# Mutations in a nanobody designed against a Caenorhabditis SAM domain-containing protein

Target, a SAM domain-containing protein from Caenorhabditis: MDQPQLHKPREPLKVGPRGGKVYTPPGKGMDIRKWNKEDVDMWMTCFLRPDMYPNTYLATTKQQIDGETLYWMVKEPQKDIHQVLQIPFLSYRVMMRNAAAVINKHTEVTFQKNWAKFRARRNRST

Starting nanobody, numbered sequentially along the chain: DVQLQESGGGLVQAGGSLRLSCAASGSTSSIFLMGWWRQAPGKEREFVARIFVDGTTRLADSVKGRFTISIDSAENTLALQMNRLKPEDTAVYYCFARSNGQYWGQGTQVTVSS

All structures and effects reported here came from computational prediction of the interface, and none was measured.

## 1. F32H and L33Q

For F32H with L33Q, the takeaway was that predicted binding deteriorated. In the starting design, which remained the current lead, F32 in CDR1 lay against target T45, R49, P50 and D51, and L33 against target M42. The mutant could not be placed reliably. Making both side chains more polar may have weakened this packing.

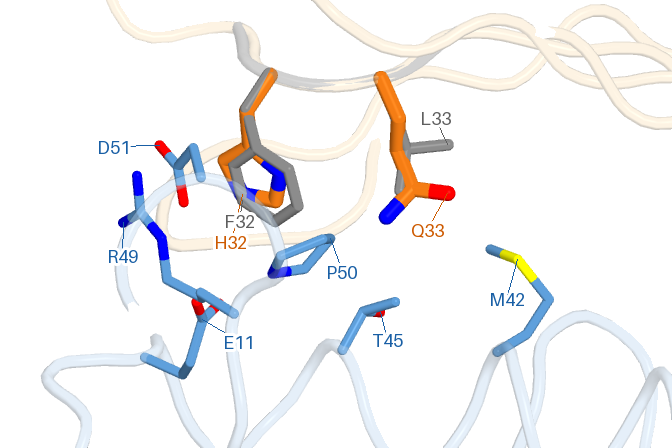
F32H and L33Q overlaid on the earlier pose near target M42, T45, R49 and P50, with old side chains gray, new ones orange and target residues blue. Dashes in these pictures mark polar contacts in a single prediction; some don't hold up in repeat predictions, and the text doesn't count them.

## 2. L33F and R58D

L33F with R58D was evaluated for its effect on binding, and the prediction was unfavorable. R58 in CDR2 had formed salt bridges with target E38 and D41, and L33 had contacted target M42. No dependable pose emerged. Aspartate would probably be repelled by these acidic residues, although the bulkier F33 may also have contributed.

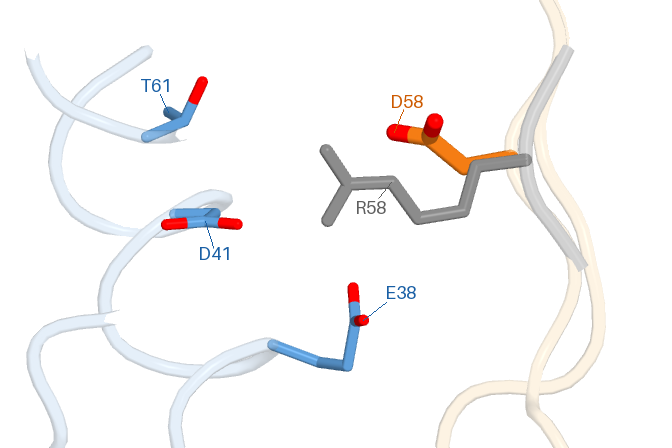
R58D overlaid on the earlier pose beside target E38, D41 and T61.

## 3. F32W and N100D

With F32W and N100D engineered in, the nanobody was predicted to be a tighter partner, and it became the current lead. W32 kept contact with target T45, R49 and P50, though not D51. In CDR3, N100 had hydrogen-bonded to target R49, whereas D100 found no stable partner. Elsewhere, binder E44 settled against target K28, and binder D61 gained a salt bridge with target K37. The larger ring may have covered its patch better, but neither mutation was tested alone.

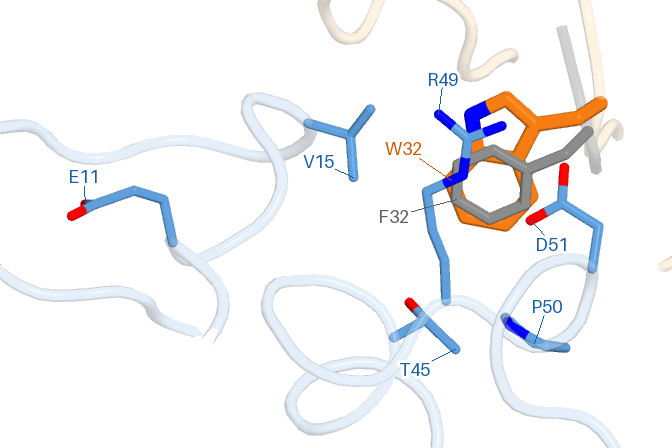
F32W shown with target T45, R49, P50 and D51.

## 4. R98K and D100E

The R98K/D100E variant was predicted to bind less strongly than the current lead. R98 in CDR3 had hydrogen-bonded to target T45 and the backbone of target M42. K98 kept only the T45 bond, E100 grazed target R49, and the pose shifted. Lysine preserves the charge but lacks arginine's broad guanidinium group, which may have been needed to reach both partners.

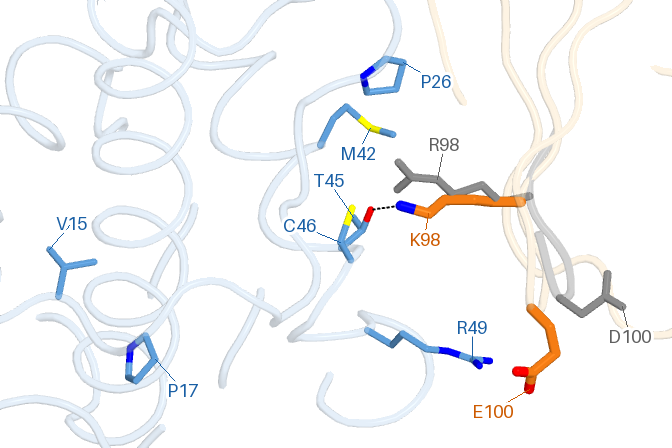
R98K and D100E shown with target M42, T45, C46 and R49.

## 5. S99G and D100N

The next mutant carried S99G and D100N, and it was modelled as about as tight a binder as the current lead, which was retained. S99 in CDR3 had only brushed target R49, and G99 lost that contact. Neither D100 nor N100 engaged the target consistently, suggesting that these side chains contributed little.

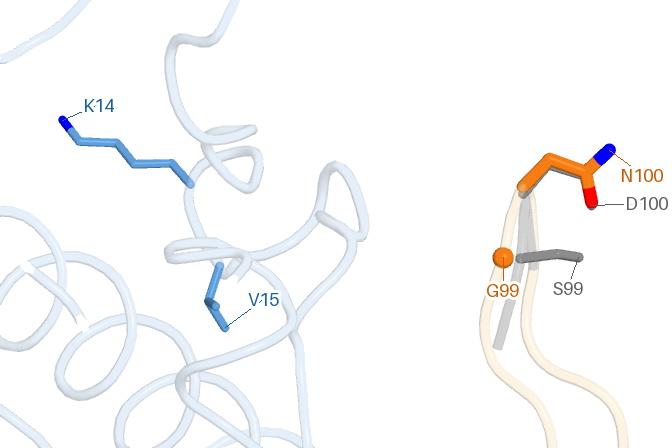
D100N and S99G shown with target K14 and V15.

## 6. R50K and R98Y

In the computational screen, R50K with R98Y was predicted to weaken binding greatly. R50 in CDR2 had hydrogen-bonded to target Y57, and R98 to target M42 and T45. The mutant had no reliable pose. Neither the lone amino group of lysine nor the rigid ring of tyrosine was likely to reproduce arginine's bonding geometry.

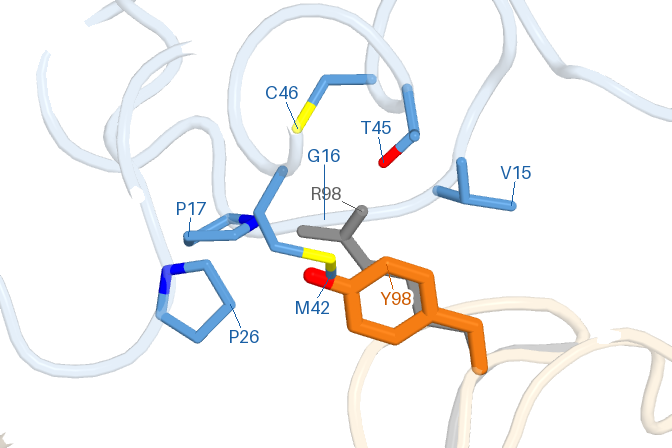
R98Y overlaid on the earlier pose near target P26, M42, T45 and C46.

## 7. L33A and F52L

For L33A with F52L, the takeaway was that predicted binding held roughly steady, and neither was carried forward. A33 scarcely reached target M42, but binder R50 and F96 now packed there, perhaps compensating for the lost leucine. In CDR2, L52 preserved the contacts of F52 with target P50 and Y57. Binder E44 lost its packing against target K28.

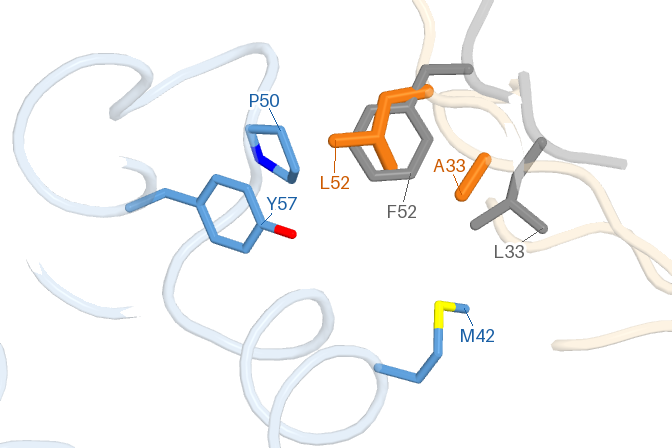
F52L and L33A shown with target M42, P50 and Y57.

## 8. W32F and R98L

W32F with R98L was evaluated next, and the computed verdict was strongly unfavorable. W32 had covered target T45, R49 and P50, but the mutant could not be positioned with confidence. Phenylalanine had supported a pose in the starting design, so the likelier cause was L98, whose side chain cannot form the hydrogen bonds that R98 made to target M42 and T45.

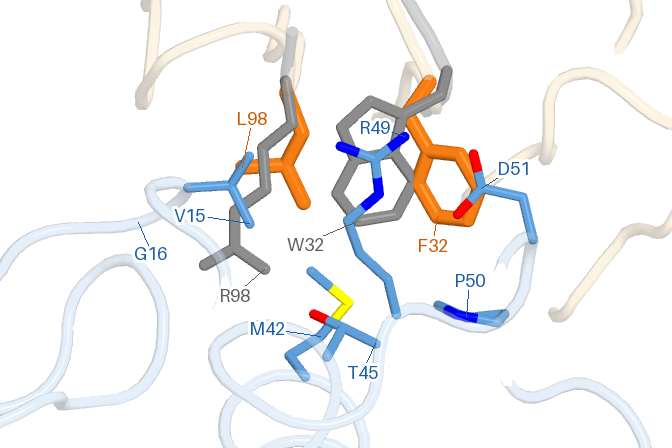
W32F and R98L overlaid on the earlier pose near target M42, T45, R49 and P50.

## 9. W32D and L33W

With W32D and L33W introduced, the nanobody was predicted to be a far looser partner. No credible pose was obtained. Aspartate would offer little surface to target T45, R49 and P50 in place of the W32 ring, while tryptophan may have been too large for the place L33 occupied against target M42.

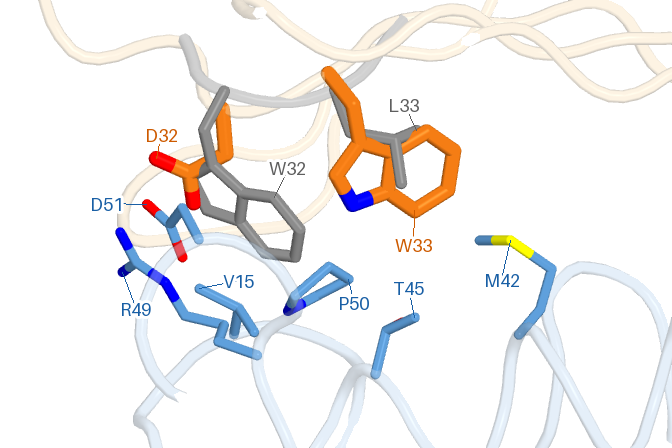
W32D and L33W overlaid on the earlier pose near target M42, T45, R49 and P50.

## 10. W32Y and R98L

The W32Y/R98L variant was expected to bind much less strongly than the current lead. Its placement was again uncertain. Tyrosine retained an aromatic ring for the patch around target P50, so the result resembled that of mutant 8 and pointed to their shared loss of the R98 hydrogen bonds.

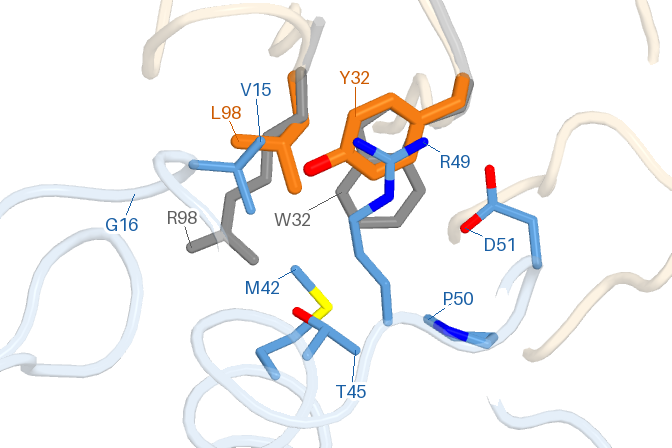
W32Y and R98L overlaid on the earlier pose near target M42, T45, R49 and P50.

## 11. V53K and D100N

This mutant combined V53K and D100N, and it was modelled as a tighter binder, becoming the current lead. Position 53 in CDR2 made no persistent contact as either valine or lysine. N100 lightly touched target H7, K8 and P9, where D100 had had no regular partner, and binder R45 lost contact with target G27. The contacts did not explain the gain, and neither mutation could be credited alone.

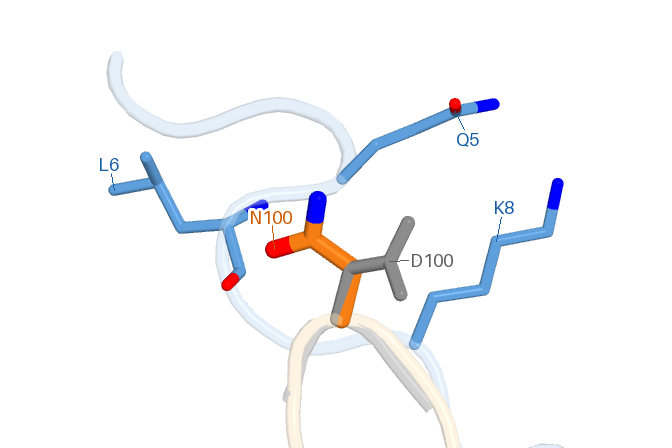
D100N near target Q5, L6 and K8, with the earlier binder overlaid on the new pose.

## 12. R50I and G101Q

In the screen, R50I with G101Q was predicted to weaken binding sharply. Binder R50 had hydrogen-bonded to target Y57, and G101 in CDR3 had just reached target R10. The mutant lacked a trustworthy pose. Isoleucine could not supply that bond, and replacing glycine may also have restricted the loop.

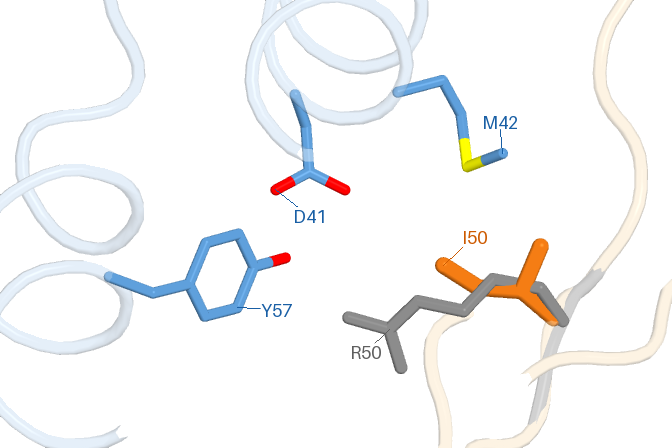
R50I overlaid on the earlier pose near target D41, M42 and Y57.

## 13. F52L

For F52L alone, the takeaway was that predicted binding improved, and this mutant became the current lead. L52 kept the contact of F52 with target P50 but gave up target Y57. Binder R50 gained a salt bridge with target D41, against which binder R58 now also packed. The smaller side chain may have let these arginines settle closer. The same mutation had brought no net gain in mutant 7, possibly because of L33A or the different background.

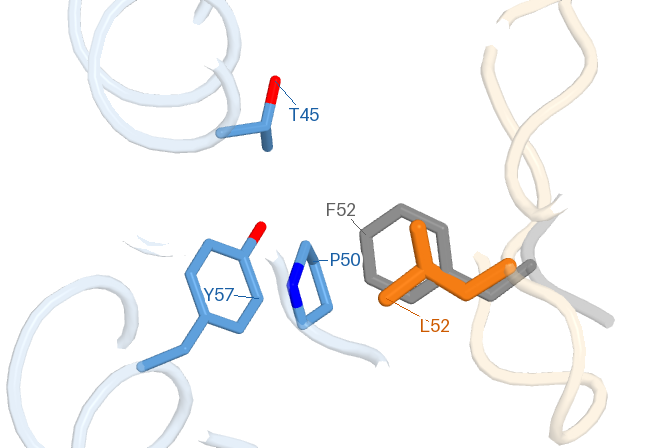
F52L shown with target T45, P50 and Y57.

## 14. N100K and G101L

N100K with G101L was evaluated for its effect on binding, and the prediction was unfavorable. N100 had skimmed target R49 in the current lead, while G101 had no lasting contact. Neither replacement engaged the target, and binder R98 lost its bond to the backbone of target M42. The mutations may therefore have acted indirectly, by altering CDR3.

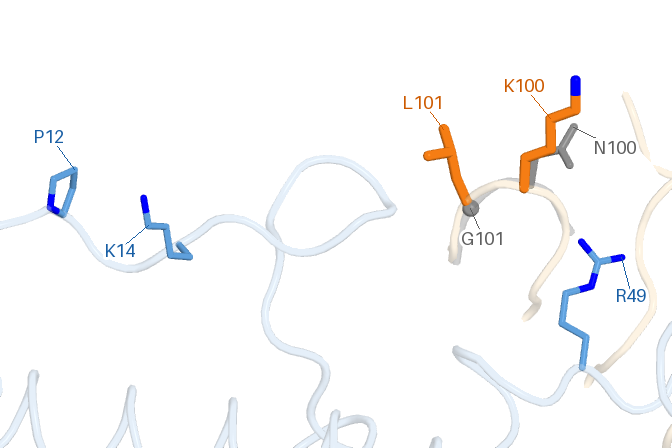
G101L and N100K shown with target P12, K14 and R49.

## 15. R50Y and N100L

With R50Y and N100L engineered in, the nanobody was predicted to be a much looser partner. Y50 rested on target M42, giving up the salt bridge to target D41 and the hydrogen bond to target Y57. L100 lost the light contact with target R49. Binder E44 gained packing on target K28, but hydrogen bonds from binder R58 to target T61 and from binder R98 to the target M42 backbone disappeared. Added packing apparently could not replace this polar network.

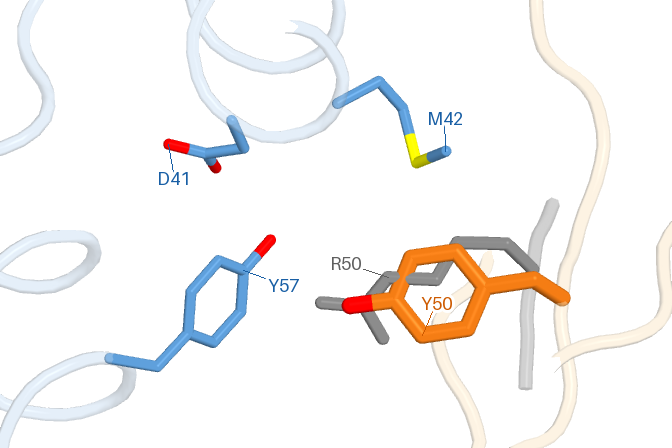
R50Y shown with target D41, M42 and Y57.

## 16. R58Q

The R58Q variant was predicted to bind less strongly than the current lead. R58 had packed against target E38 and D41, formed salt bridges with both and hydrogen-bonded to target T61. The shorter, neutral Q58 only grazed the acidic pair, and a new contact between binder W104 and target P9 did not compensate. This single mutation suggested a need for a long, positive side chain.

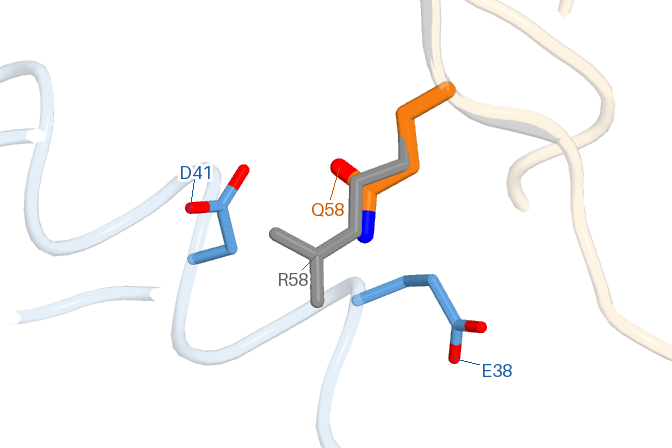
R58Q beside target E38 and D41, with the earlier binder overlaid on the new pose.

## 17. R98V

The next mutation was R98V, and the resulting nanobody was modelled as a far looser binder than the current lead. No convincing pose remained. Valine is short and nonpolar, with no side-chain donor for target T45 or the backbone of target M42. Being made alone, this mutation supported the inference that R98 anchored the interface.

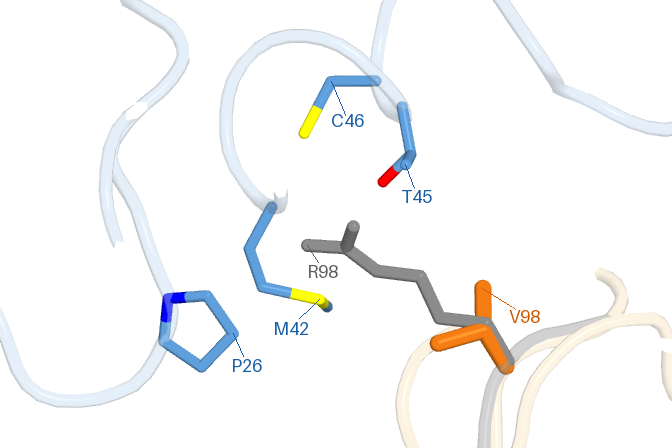
R98V overlaid on the earlier pose near target P26, M42, T45 and C46.

## 18. L52F and S99Q

In the screen, L52F with S99Q was predicted to weaken binding substantially. F52 contacted target T45 and Y57 in addition to P50, and Q99, like S99, made only glancing contact with target R49. These contacts did not account for the loss. Its direction agreed with the preference for leucine in mutant 13, although S99Q may have added to it.

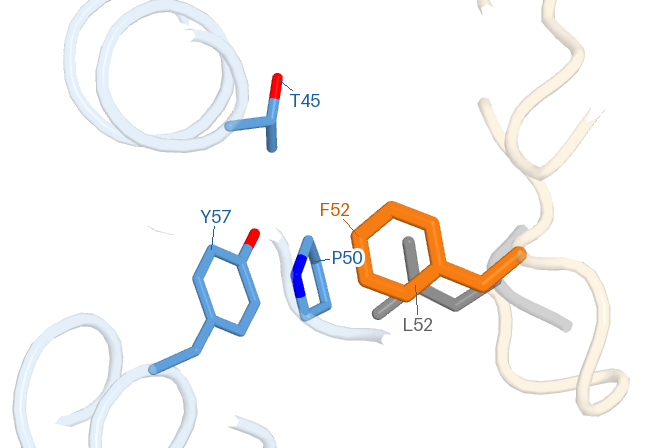
L52F shown with target T45, P50 and Y57.

## 19. W32D and R98L

For W32D with R98L, the takeaway was that predicted binding deteriorated severely. The mutant had no well-defined pose. It probably suffered from losing both the ring that covered target T45, R49, P50 and D51 and the arginine that bonded to target M42 and T45.

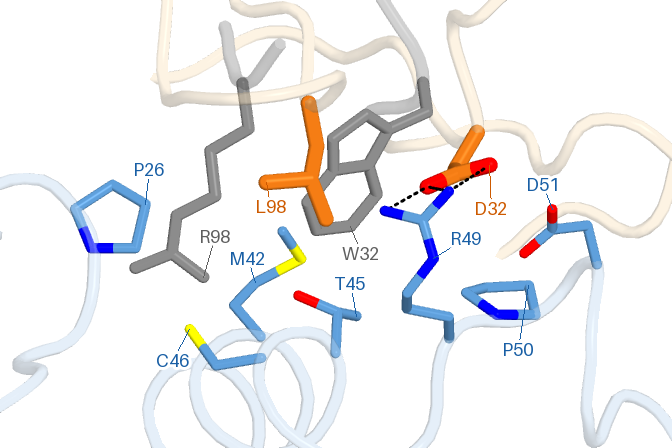
W32D and R98L shown with target M42, T45, R49, P50 and D51.

## The final design and what the target favored

The best design was mutant 13, which carried F32W, F52L and V53K, with position 100 restored to asparagine. It had a confidently modelled interface and was predicted to bind far better than the starting nanobody.

Final sequence: DVQLQESGGGLVQAGGSLRLSCAASGSTSSIWLMGWWRQAPGKEREFVARILKDGTTRLADSVKGRFTISIDSAENTLALQMNRLKPEDTAVYYCFARSNGQYWGQGTQVTVSS

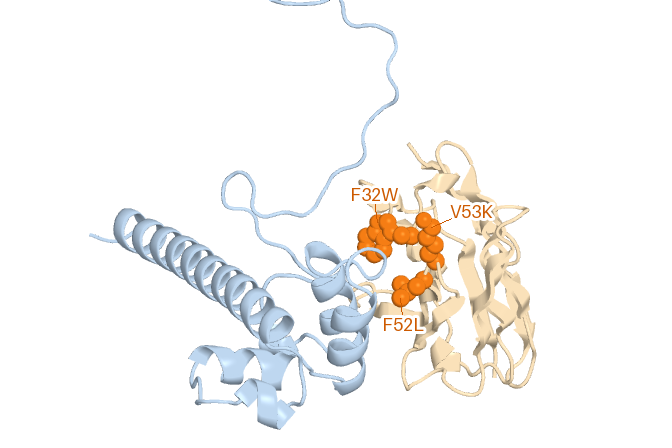
The final complex, with the target pale blue, the binder pale orange and side chains that differ from the start as orange spheres.

The predictions favored arginine at three binder positions: R98 for target T45 and the M42 backbone, R58 for target E38, D41 and T61, and R50 for target D41 and Y57. Every mutant that replaced one of them fared worse, even with lysine, although only positions 58 and 98 were tested singly.

For packing, the models favored a large aromatic at binder position 32 over target T45, R49, P50 and D51, leucine at 52 against target P50, and leucine at 33 against target M42, where alanine was tolerated alongside F52L. Binder positions that were never varied completed the interface: W37, F96 and W104 lay on target P26, F47 lay on target E38, and E44 and D61 formed salt bridges with target K28 and K37, respectively.

The predictions argued most clearly against removing the arginines. On the weaker evidence of paired mutations, they also disfavored small or charged residues at binder position 32, aromatic or polar residues at 33, and larger side chains at 99 to 101.